A minibinder and its mutants against an S9 peptidase

The starting design is an 82-residue minibinder that lays its β-strands across a surface formed mostly by loops of its target, a peptidase S9 prolyl oligopeptidase catalytic domain-containing protein.

Target sequence: MDGYIVEQYRFPSPNPHIDVFLVTYLCQGLKIKGFLAIPKASEVYDGFLYLRGGIKNVGKVRLARITQFAAYGFVVMAPFYRGNQGGEGNEDFAGEDRYDALAAFRLLQQHPNVNEKRIHVFGFSRGGAMALHTAILEPRVCSVAVWGGVSDVALTYWEREDLRRMMKRVIGGTPAKYPERYRWRTPLYEMEKIHAPVLIIHGEKDRNVSIEHAYRLEKRLKELNKQVTTWYFPHFTHYFPPKENRETVRRLTEWMKSQPNV

Starting design: MNYLFVQFIPDKDKHLEVEIAKYSEEGNDYFTIYFEMNYKSNEELMRIVRKTLKKYRKKYDLELLEFFVSDDFILFVFAILN

Modelled complex:
């Protein structure tokens, strides 16, 4: 059963008010690992699915980051995705590995400290595509936020020369040779299936995931009369300065909590 | 009371990610330092860990609250005693 926890071990937490667990859960018969951060106060909280960016040893889930979100009153689940940090299977760059995110959403739905009507999905960088796919696959998503997020996998291929070799190996070819494989991974083609309000956070000088990803996502959502909010920062790159990063996290969690129950 | 969190994330290719963060009692961060490096052996990794911890013990009066060591994570949580 997808989202079922088979192992859970207490893990050190940077925040004395937040418990952290290293969990192993099932997805399509694979054992996938991730962090689960829970406020210690025995209450029911909004759920927060944290979808990491990067690939393999780059962009791993950071405990300080997920406990930062949990401290605003969330149970945070942050999967490592298949093929990472002791998980079975292989990375698929928003292909089949999108189901690890969906399974982690199911994990939160069943958690006793989570209000199942208030589970928000957040994605950073590559995790943006994963977040959008989760909202496409799951109508019970309360809200979606993407921060410096990939919306178009073919665009990533063309603009990130340093990722092309890995992407060809994982996807099996170029967007020119196998356009259907890139389309399948690209959430823009299924935006009509999203019912959740969407927040787009993006630095306009982002060189890792160009602002064009945000523009394409915004445009498509508006064409479909979906609820979309954009926070564009003219001077920021992929990584916001520390003070502005903290303020943006505060604003983001406030925005999520302002959304109605599903 | 404030806290210092020190995290080392090694991998099988001997690439190391390091994060050091100082937090308030309420969990608000005062700073976060993040950097990457390579190392050649588990012995060198442990020297990096010890050297890093020694640096912050000189800077702060630290009480160790928790730690965790595995192939994937080396973590320390300290109380800062002032």

All structures and effects on binding described here are computed, not measured.

The binder's Phe5, Phe68, Phe73 and Leu75 cover a nonpolar patch that includes the target's Phe11, Pro12, Pro14 and Leu63. Around it, binder Glu19, Asp29 and Glu66 form salt bridges with target Arg62, Arg246 and Arg10, respectively. Each mutant is made from, and compared with, the best design so far, called the template. Mutations always refer to the binder.

E25R+F67L likely makes the binder looser than the template. Binder Glu25 hydrogen-bonds through its backbone to target His17, and binder Phe67 only grazes target Pro12. The mutant cannot be placed reliably, and these modest contacts do not explain why.

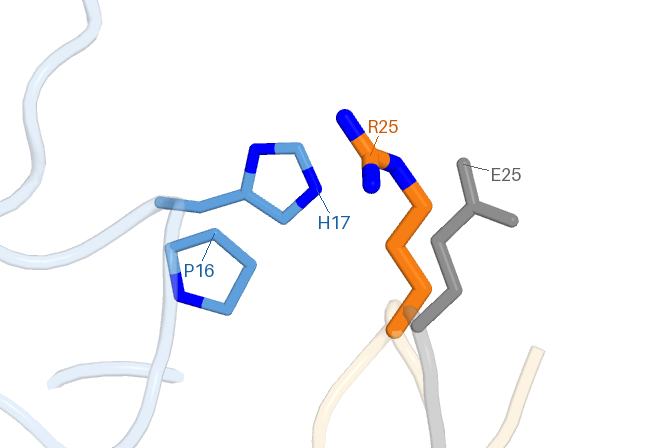
E25R near target Pro16 and His17, with the old side chain gray, the new one orange and target residues blue. Each close-up shows one of several predicted models, with close polar atoms joined by dashes; some don't hold up in repeat predictions, and the text doesn't count them.

Against the target, E25Q is predicted to perform on par with the template. The hydrogen bond to target His17 survives, as suits a bond made by the backbone. Binder Tyr23 trades contact with target Ala64 for hydrogen bonds to the backbone of target Pro14 and Asn15. The mutation is not kept.

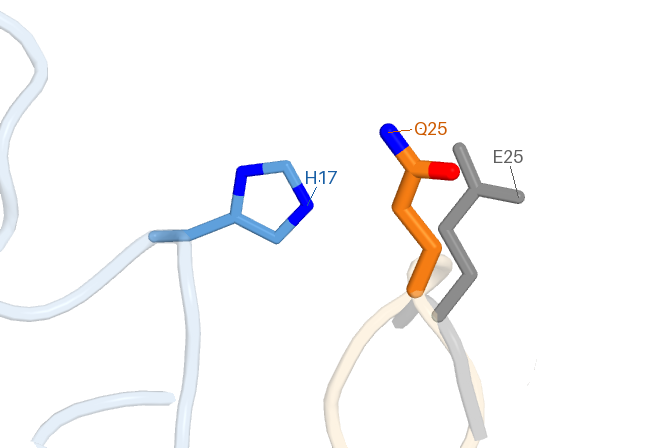
E25Q beside target His17.

For E66Y+V77K, predicted binding is down. Tyrosine cannot reproduce the salt bridge from binder Glu66 to target Arg10, and lysine puts a charge where binder Val77 brushes target Pro12 and Ser13. Either could be costly, but the mutant has no dependable pose to examine.

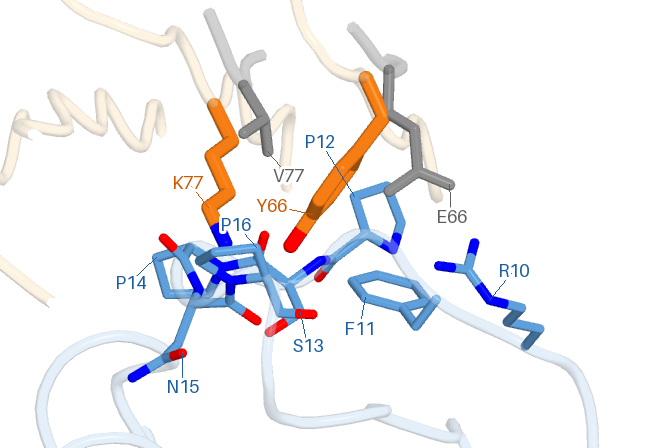
E66Y+V77K overlaid on the template's pose, along target Arg10 through Pro16.

The binder bearing Y30K+F68Q is computed to underperform the template, and its placement is uncertain. Binder Tyr30 hardly reaches target Arg246, whereas binder Phe68 rests on target Phe11 and Pro12. Losing that ring is a plausible cause, though the two mutations are not separated.

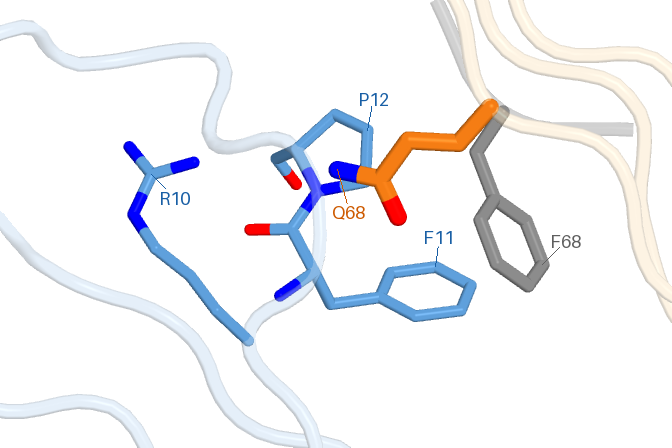
F68Q overlaid on the template's pose, with target Arg10, Phe11 and Pro12.

Set against the template, Q7W is modelled as a weaker binder. Binder Gln7 lies at the fringe of target Val61, Arg62 and Leu63. A bulky indole may not fit there, although no trustworthy pose is available to confirm a clash.

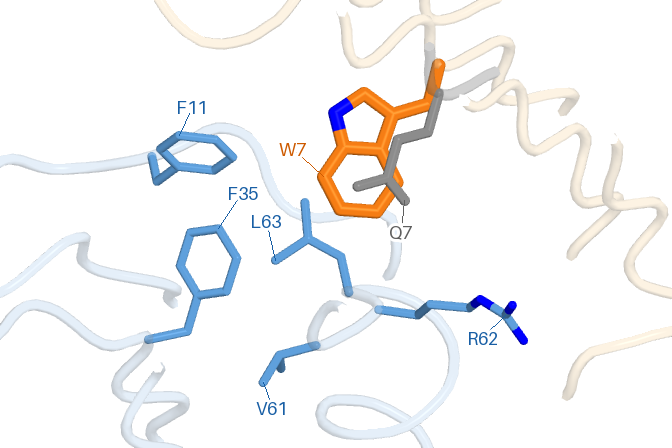
Q7W among target Phe11, Phe35, Val61, Arg62 and Leu63.

F68H+L75T seems to help predicted binding greatly, and this mutant becomes the template. Binder His68 keeps a ring against target Phe11 and Pro12 and also reaches Tyr9. Binder Thr75 holds target Phe11 and Pro12 but releases Leu63, while binder Asp72 gains contact with target Gln85. Smaller, more polar side chains may let the sheet settle better, but the credit belongs to the pair.

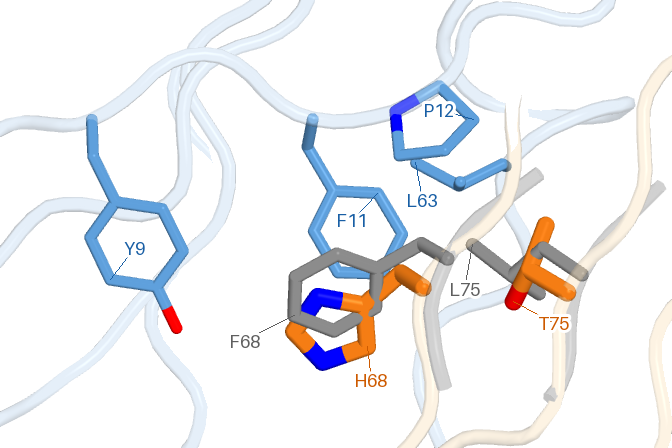
F68H+L75T with target Tyr9, Phe11, Pro12 and Leu63.

D29F likely makes the binder much looser than this template. It removes the salt bridge from binder Asp29 to target Arg246, and no convincing pose emerges. This template may depend on that charge pair to hold its position.

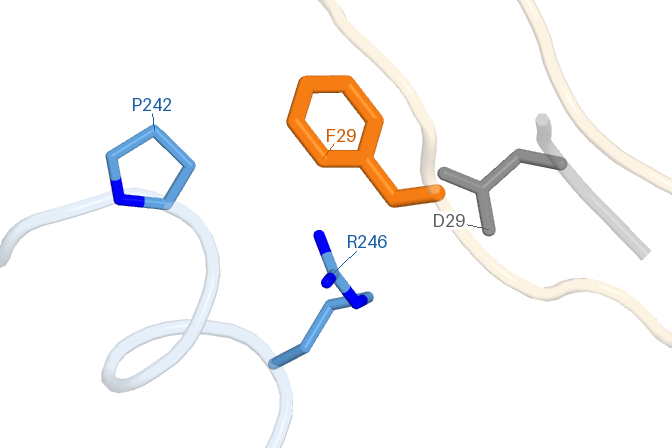
D29F near target Pro242 and Arg246.

E66I+V77I is predicted to perform far worse than the template. Binder Ile66 still touches target Pro12 but cannot pair with Arg10, and binder Ile77 only skims the same proline, against which valine packs in the template. The bridge to target Arg246 also goes, as does the contact of binder Phe73 with target Phe80. Added hydrocarbon appears a poor exchange for charge pairing and close fit.

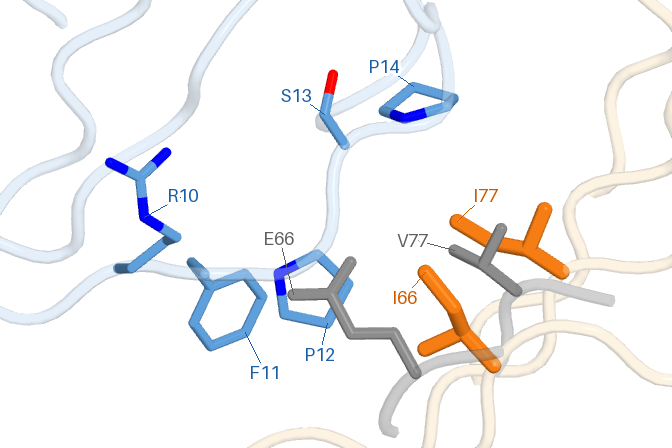
E66I+V77I along target Arg10 through Pro14.

For F5T+F73L, computed binding is sharply down. Binder Thr5 gains a hydrogen bond to the backbone of target Pro14 but loses Leu63. Binder Leu73 keeps target Phe11 and picks up Leu63, yet gives up Phe35 and Phe80. The binder shifts, breaking salt bridges to target Lys60 and Arg246, which suggests that one or both of the lost rings anchor it.

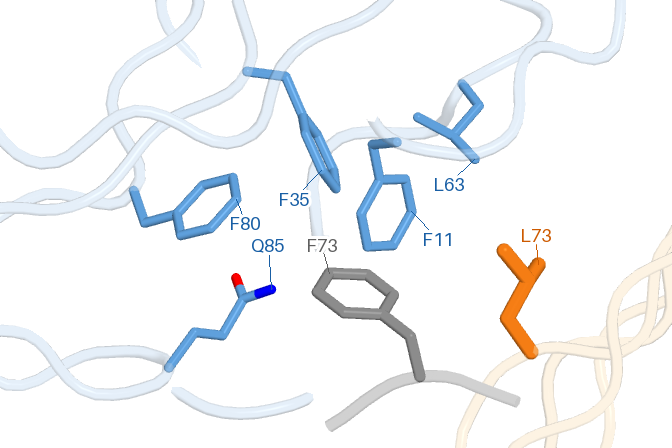
F73L with target Phe11, Phe35, Leu63 and Phe80.

The binder bearing K12Y+E25Q is expected to fall far short of the template, and its position is unresolved. In the template, binder Lys12 has no lasting target contact, and binder Glu25 holds target His17 by a backbone bond. Since E25Q alone is neutral in the starting design, suspicion falls on K12Y, but the contacts offer no mechanism.

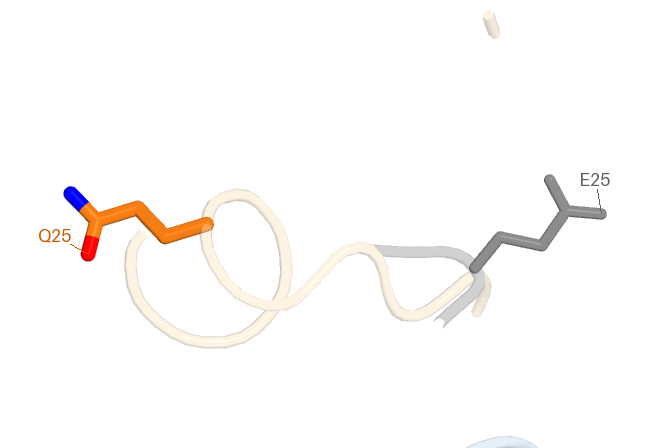
E25Q overlaid on the template's pose, with no target residue near enough to draw.

Set against the template, D72Y is a far stronger predicted binder and is carried forward. Where binder Asp72 meets only target Gln85, tyrosine extends over Gly86 too, and binder Glu17 gains a salt bridge to target Lys60. Glycine leaves the backbone exposed, which may suit a flat ring; shedding the charge at this contact may also help.

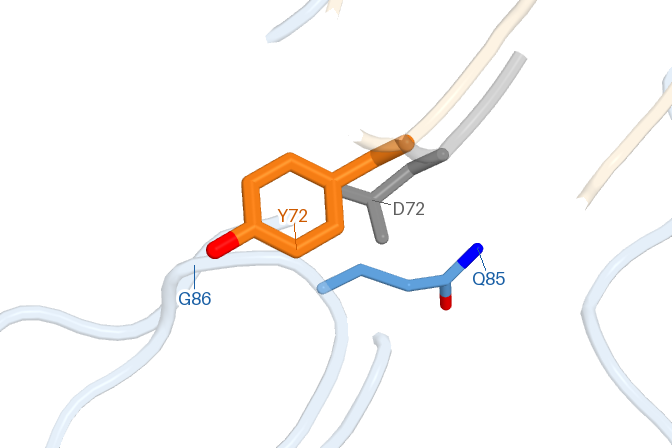
D72Y beside target Gln85 and Gly86.

S24L+Y72S seems to hurt modelled binding badly, leaving no well-defined pose. Serine is probably too small to cover target Gln85 and Gly86 as binder Tyr72 does. Binder Ser24 makes only glancing contact with target Pro16, but a larger residue there could share the blame.

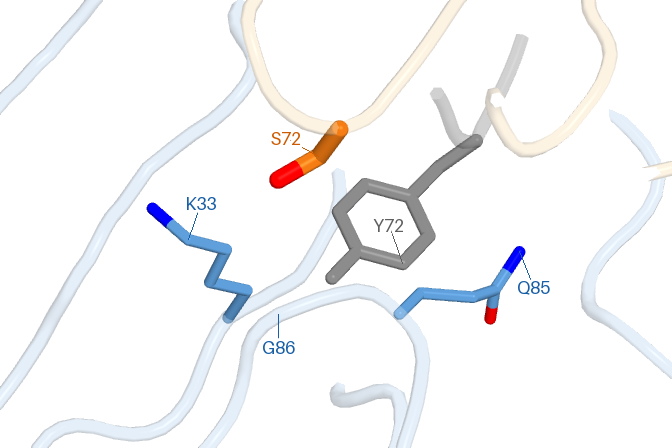
Y72S overlaid on the template's pose, with target Lys33, Gln85 and Gly86.

Y72I likely leaves the binder neither tighter nor looser, so tyrosine stays. Isoleucine keeps the contact with target Gln85 and forgoes Gly86. Uncharged bulk, more than aromaticity, thus appears to be what binder position 72 needs.

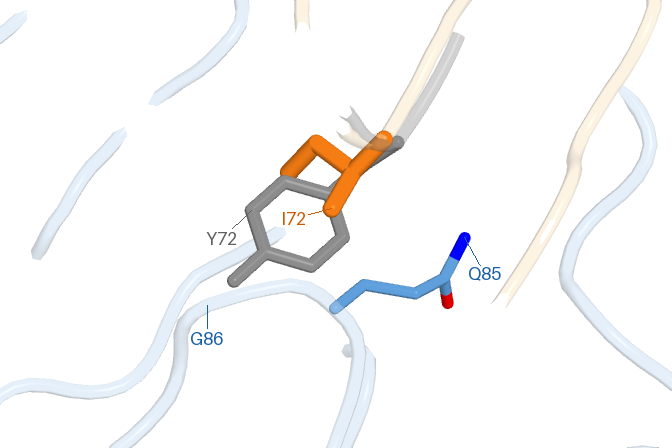
Y72I beside target Gln85 and Gly86.

D29F, now made in the Tyr72 template, is predicted to perform better and is retained. Binder Phe29 gives up the bridge to target Arg246 and lies against nonpolar Pro14 and Ala64, while binder Tyr23 gains a hydrogen bond to the backbone of target Ser13. Only D72Y distinguishes this mutant from the earlier, unfavorable D29F mutant. Perhaps the tyrosine steadies the binder enough to make the bridge dispensable.

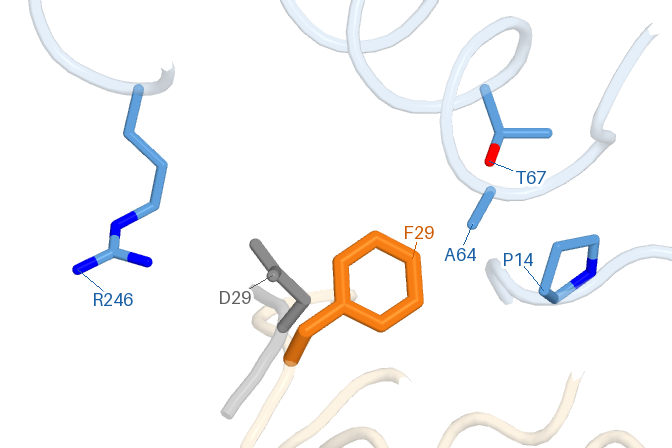
D29F with target Pro14, Ala64, Thr67 and Arg246.

For D11Y+S24K, predicted binding is steeply down, with no reliable placement. Tyrosine forfeits the salt bridge from binder Asp11 to target Lys60, a plausible cause. However, binder Ser24, at the edge of target Pro16, is again replaced in an unfavorable pair, so its role remains open.

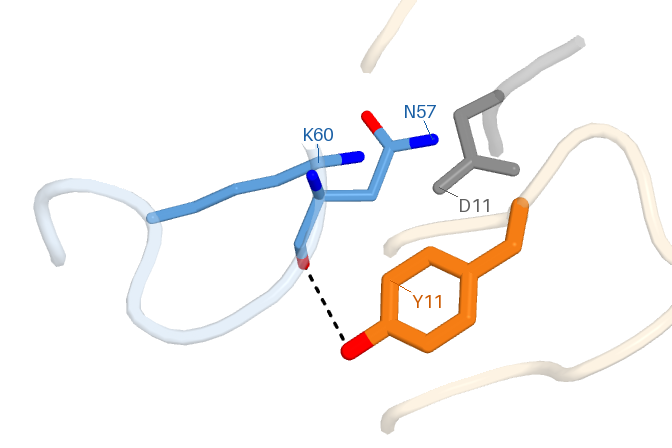
D11Y near target Asn57 and Lys60.

The binder bearing E19P is computed to underperform the template by a wide margin. Binder Glu19 lies against target Arg62 and hydrogen-bonds to the backbone of target Leu63 and Ala64. Proline cannot make those bonds and tends to distort strands; either effect could explain why the mutant finds no settled pose.

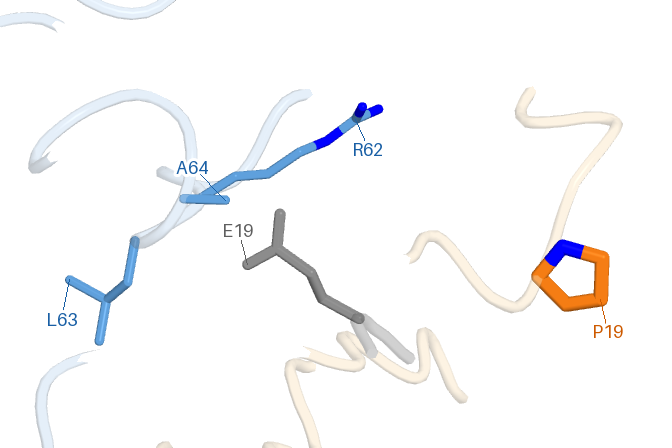
E19P overlaid on the template's pose, with target Arg62, Leu63 and Ala64.

Set against the template, F5I is modelled as a much weaker binder. Binder Phe5 spans target Ser13, Pro14 and Leu63, whereas isoleucine reaches only Pro14. Binder Glu19 also loses its hydrogen bond to target Leu63, and a new one from binder Glu17 to the backbone of target Gly59 does not compensate. The ring's reach appears to matter beyond simple hydrophobicity.

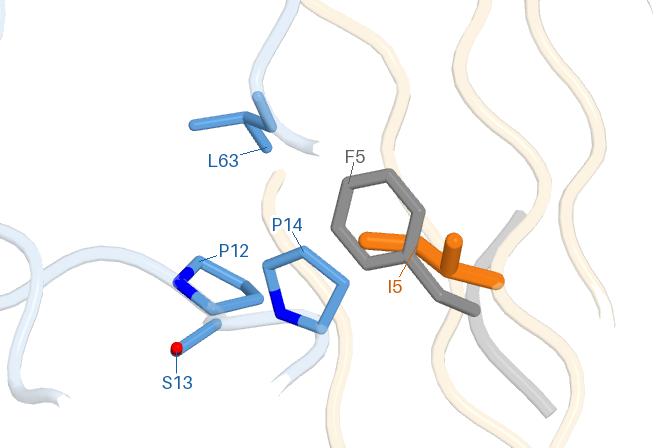
F5I with target Pro12, Ser13, Pro14 and Leu63.

The best design overall carries D29F+F68H+D72Y+L75T. It is predicted to bind far better than the starting design, through a confidently modelled interface.

Final design: MNYLFVQFIPDKDKHLEVEIAKYSEEGNFYFTIYFEMNYKSNEELMRIVRKTLKKYRKKYDLELLEFHVSDYFITFVFAILN

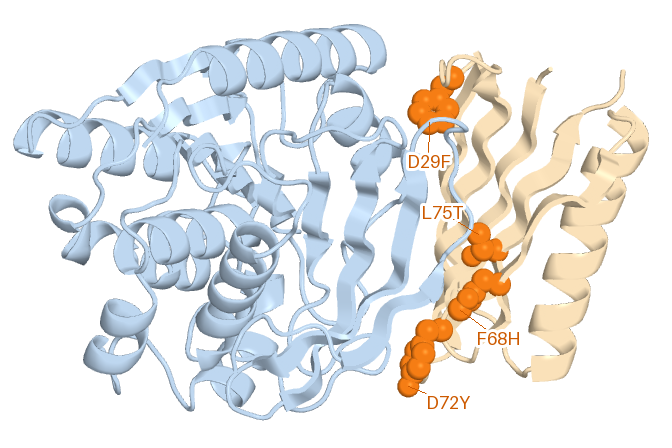
The final complex, with the target pale blue, the binder pale orange and side chains that differ from the start as orange spheres.

The predictions favor a binder that covers the target's nonpolar patch with rings: Phe5 between target Pro14 and Leu63, and Phe73 against target Phe11, Leu22, Phe35 and Phe80. Over target Phe11 and Pro12, they prefer the binder's compact His68 and Thr75, taken together, to a larger, oilier pair. Binder position 72 does best with a bulky, uncharged side chain against target Gln85. With tyrosine there, binder Phe29 is favored against target Pro14 and Ala64.

Around this core, the favored design keeps its acidic side chains: Glu66 for target Arg10, Asp11 and Glu17 for target Lys60, and Glu19 for the backbone of target Leu63 and Ala64. The predictions argue against shrinking binder Phe5, or placing tryptophan at binder position 7 or proline at 19. They also discourage replacing binder Asp11, Glu66 or Phe73, though that evidence comes only from paired mutations.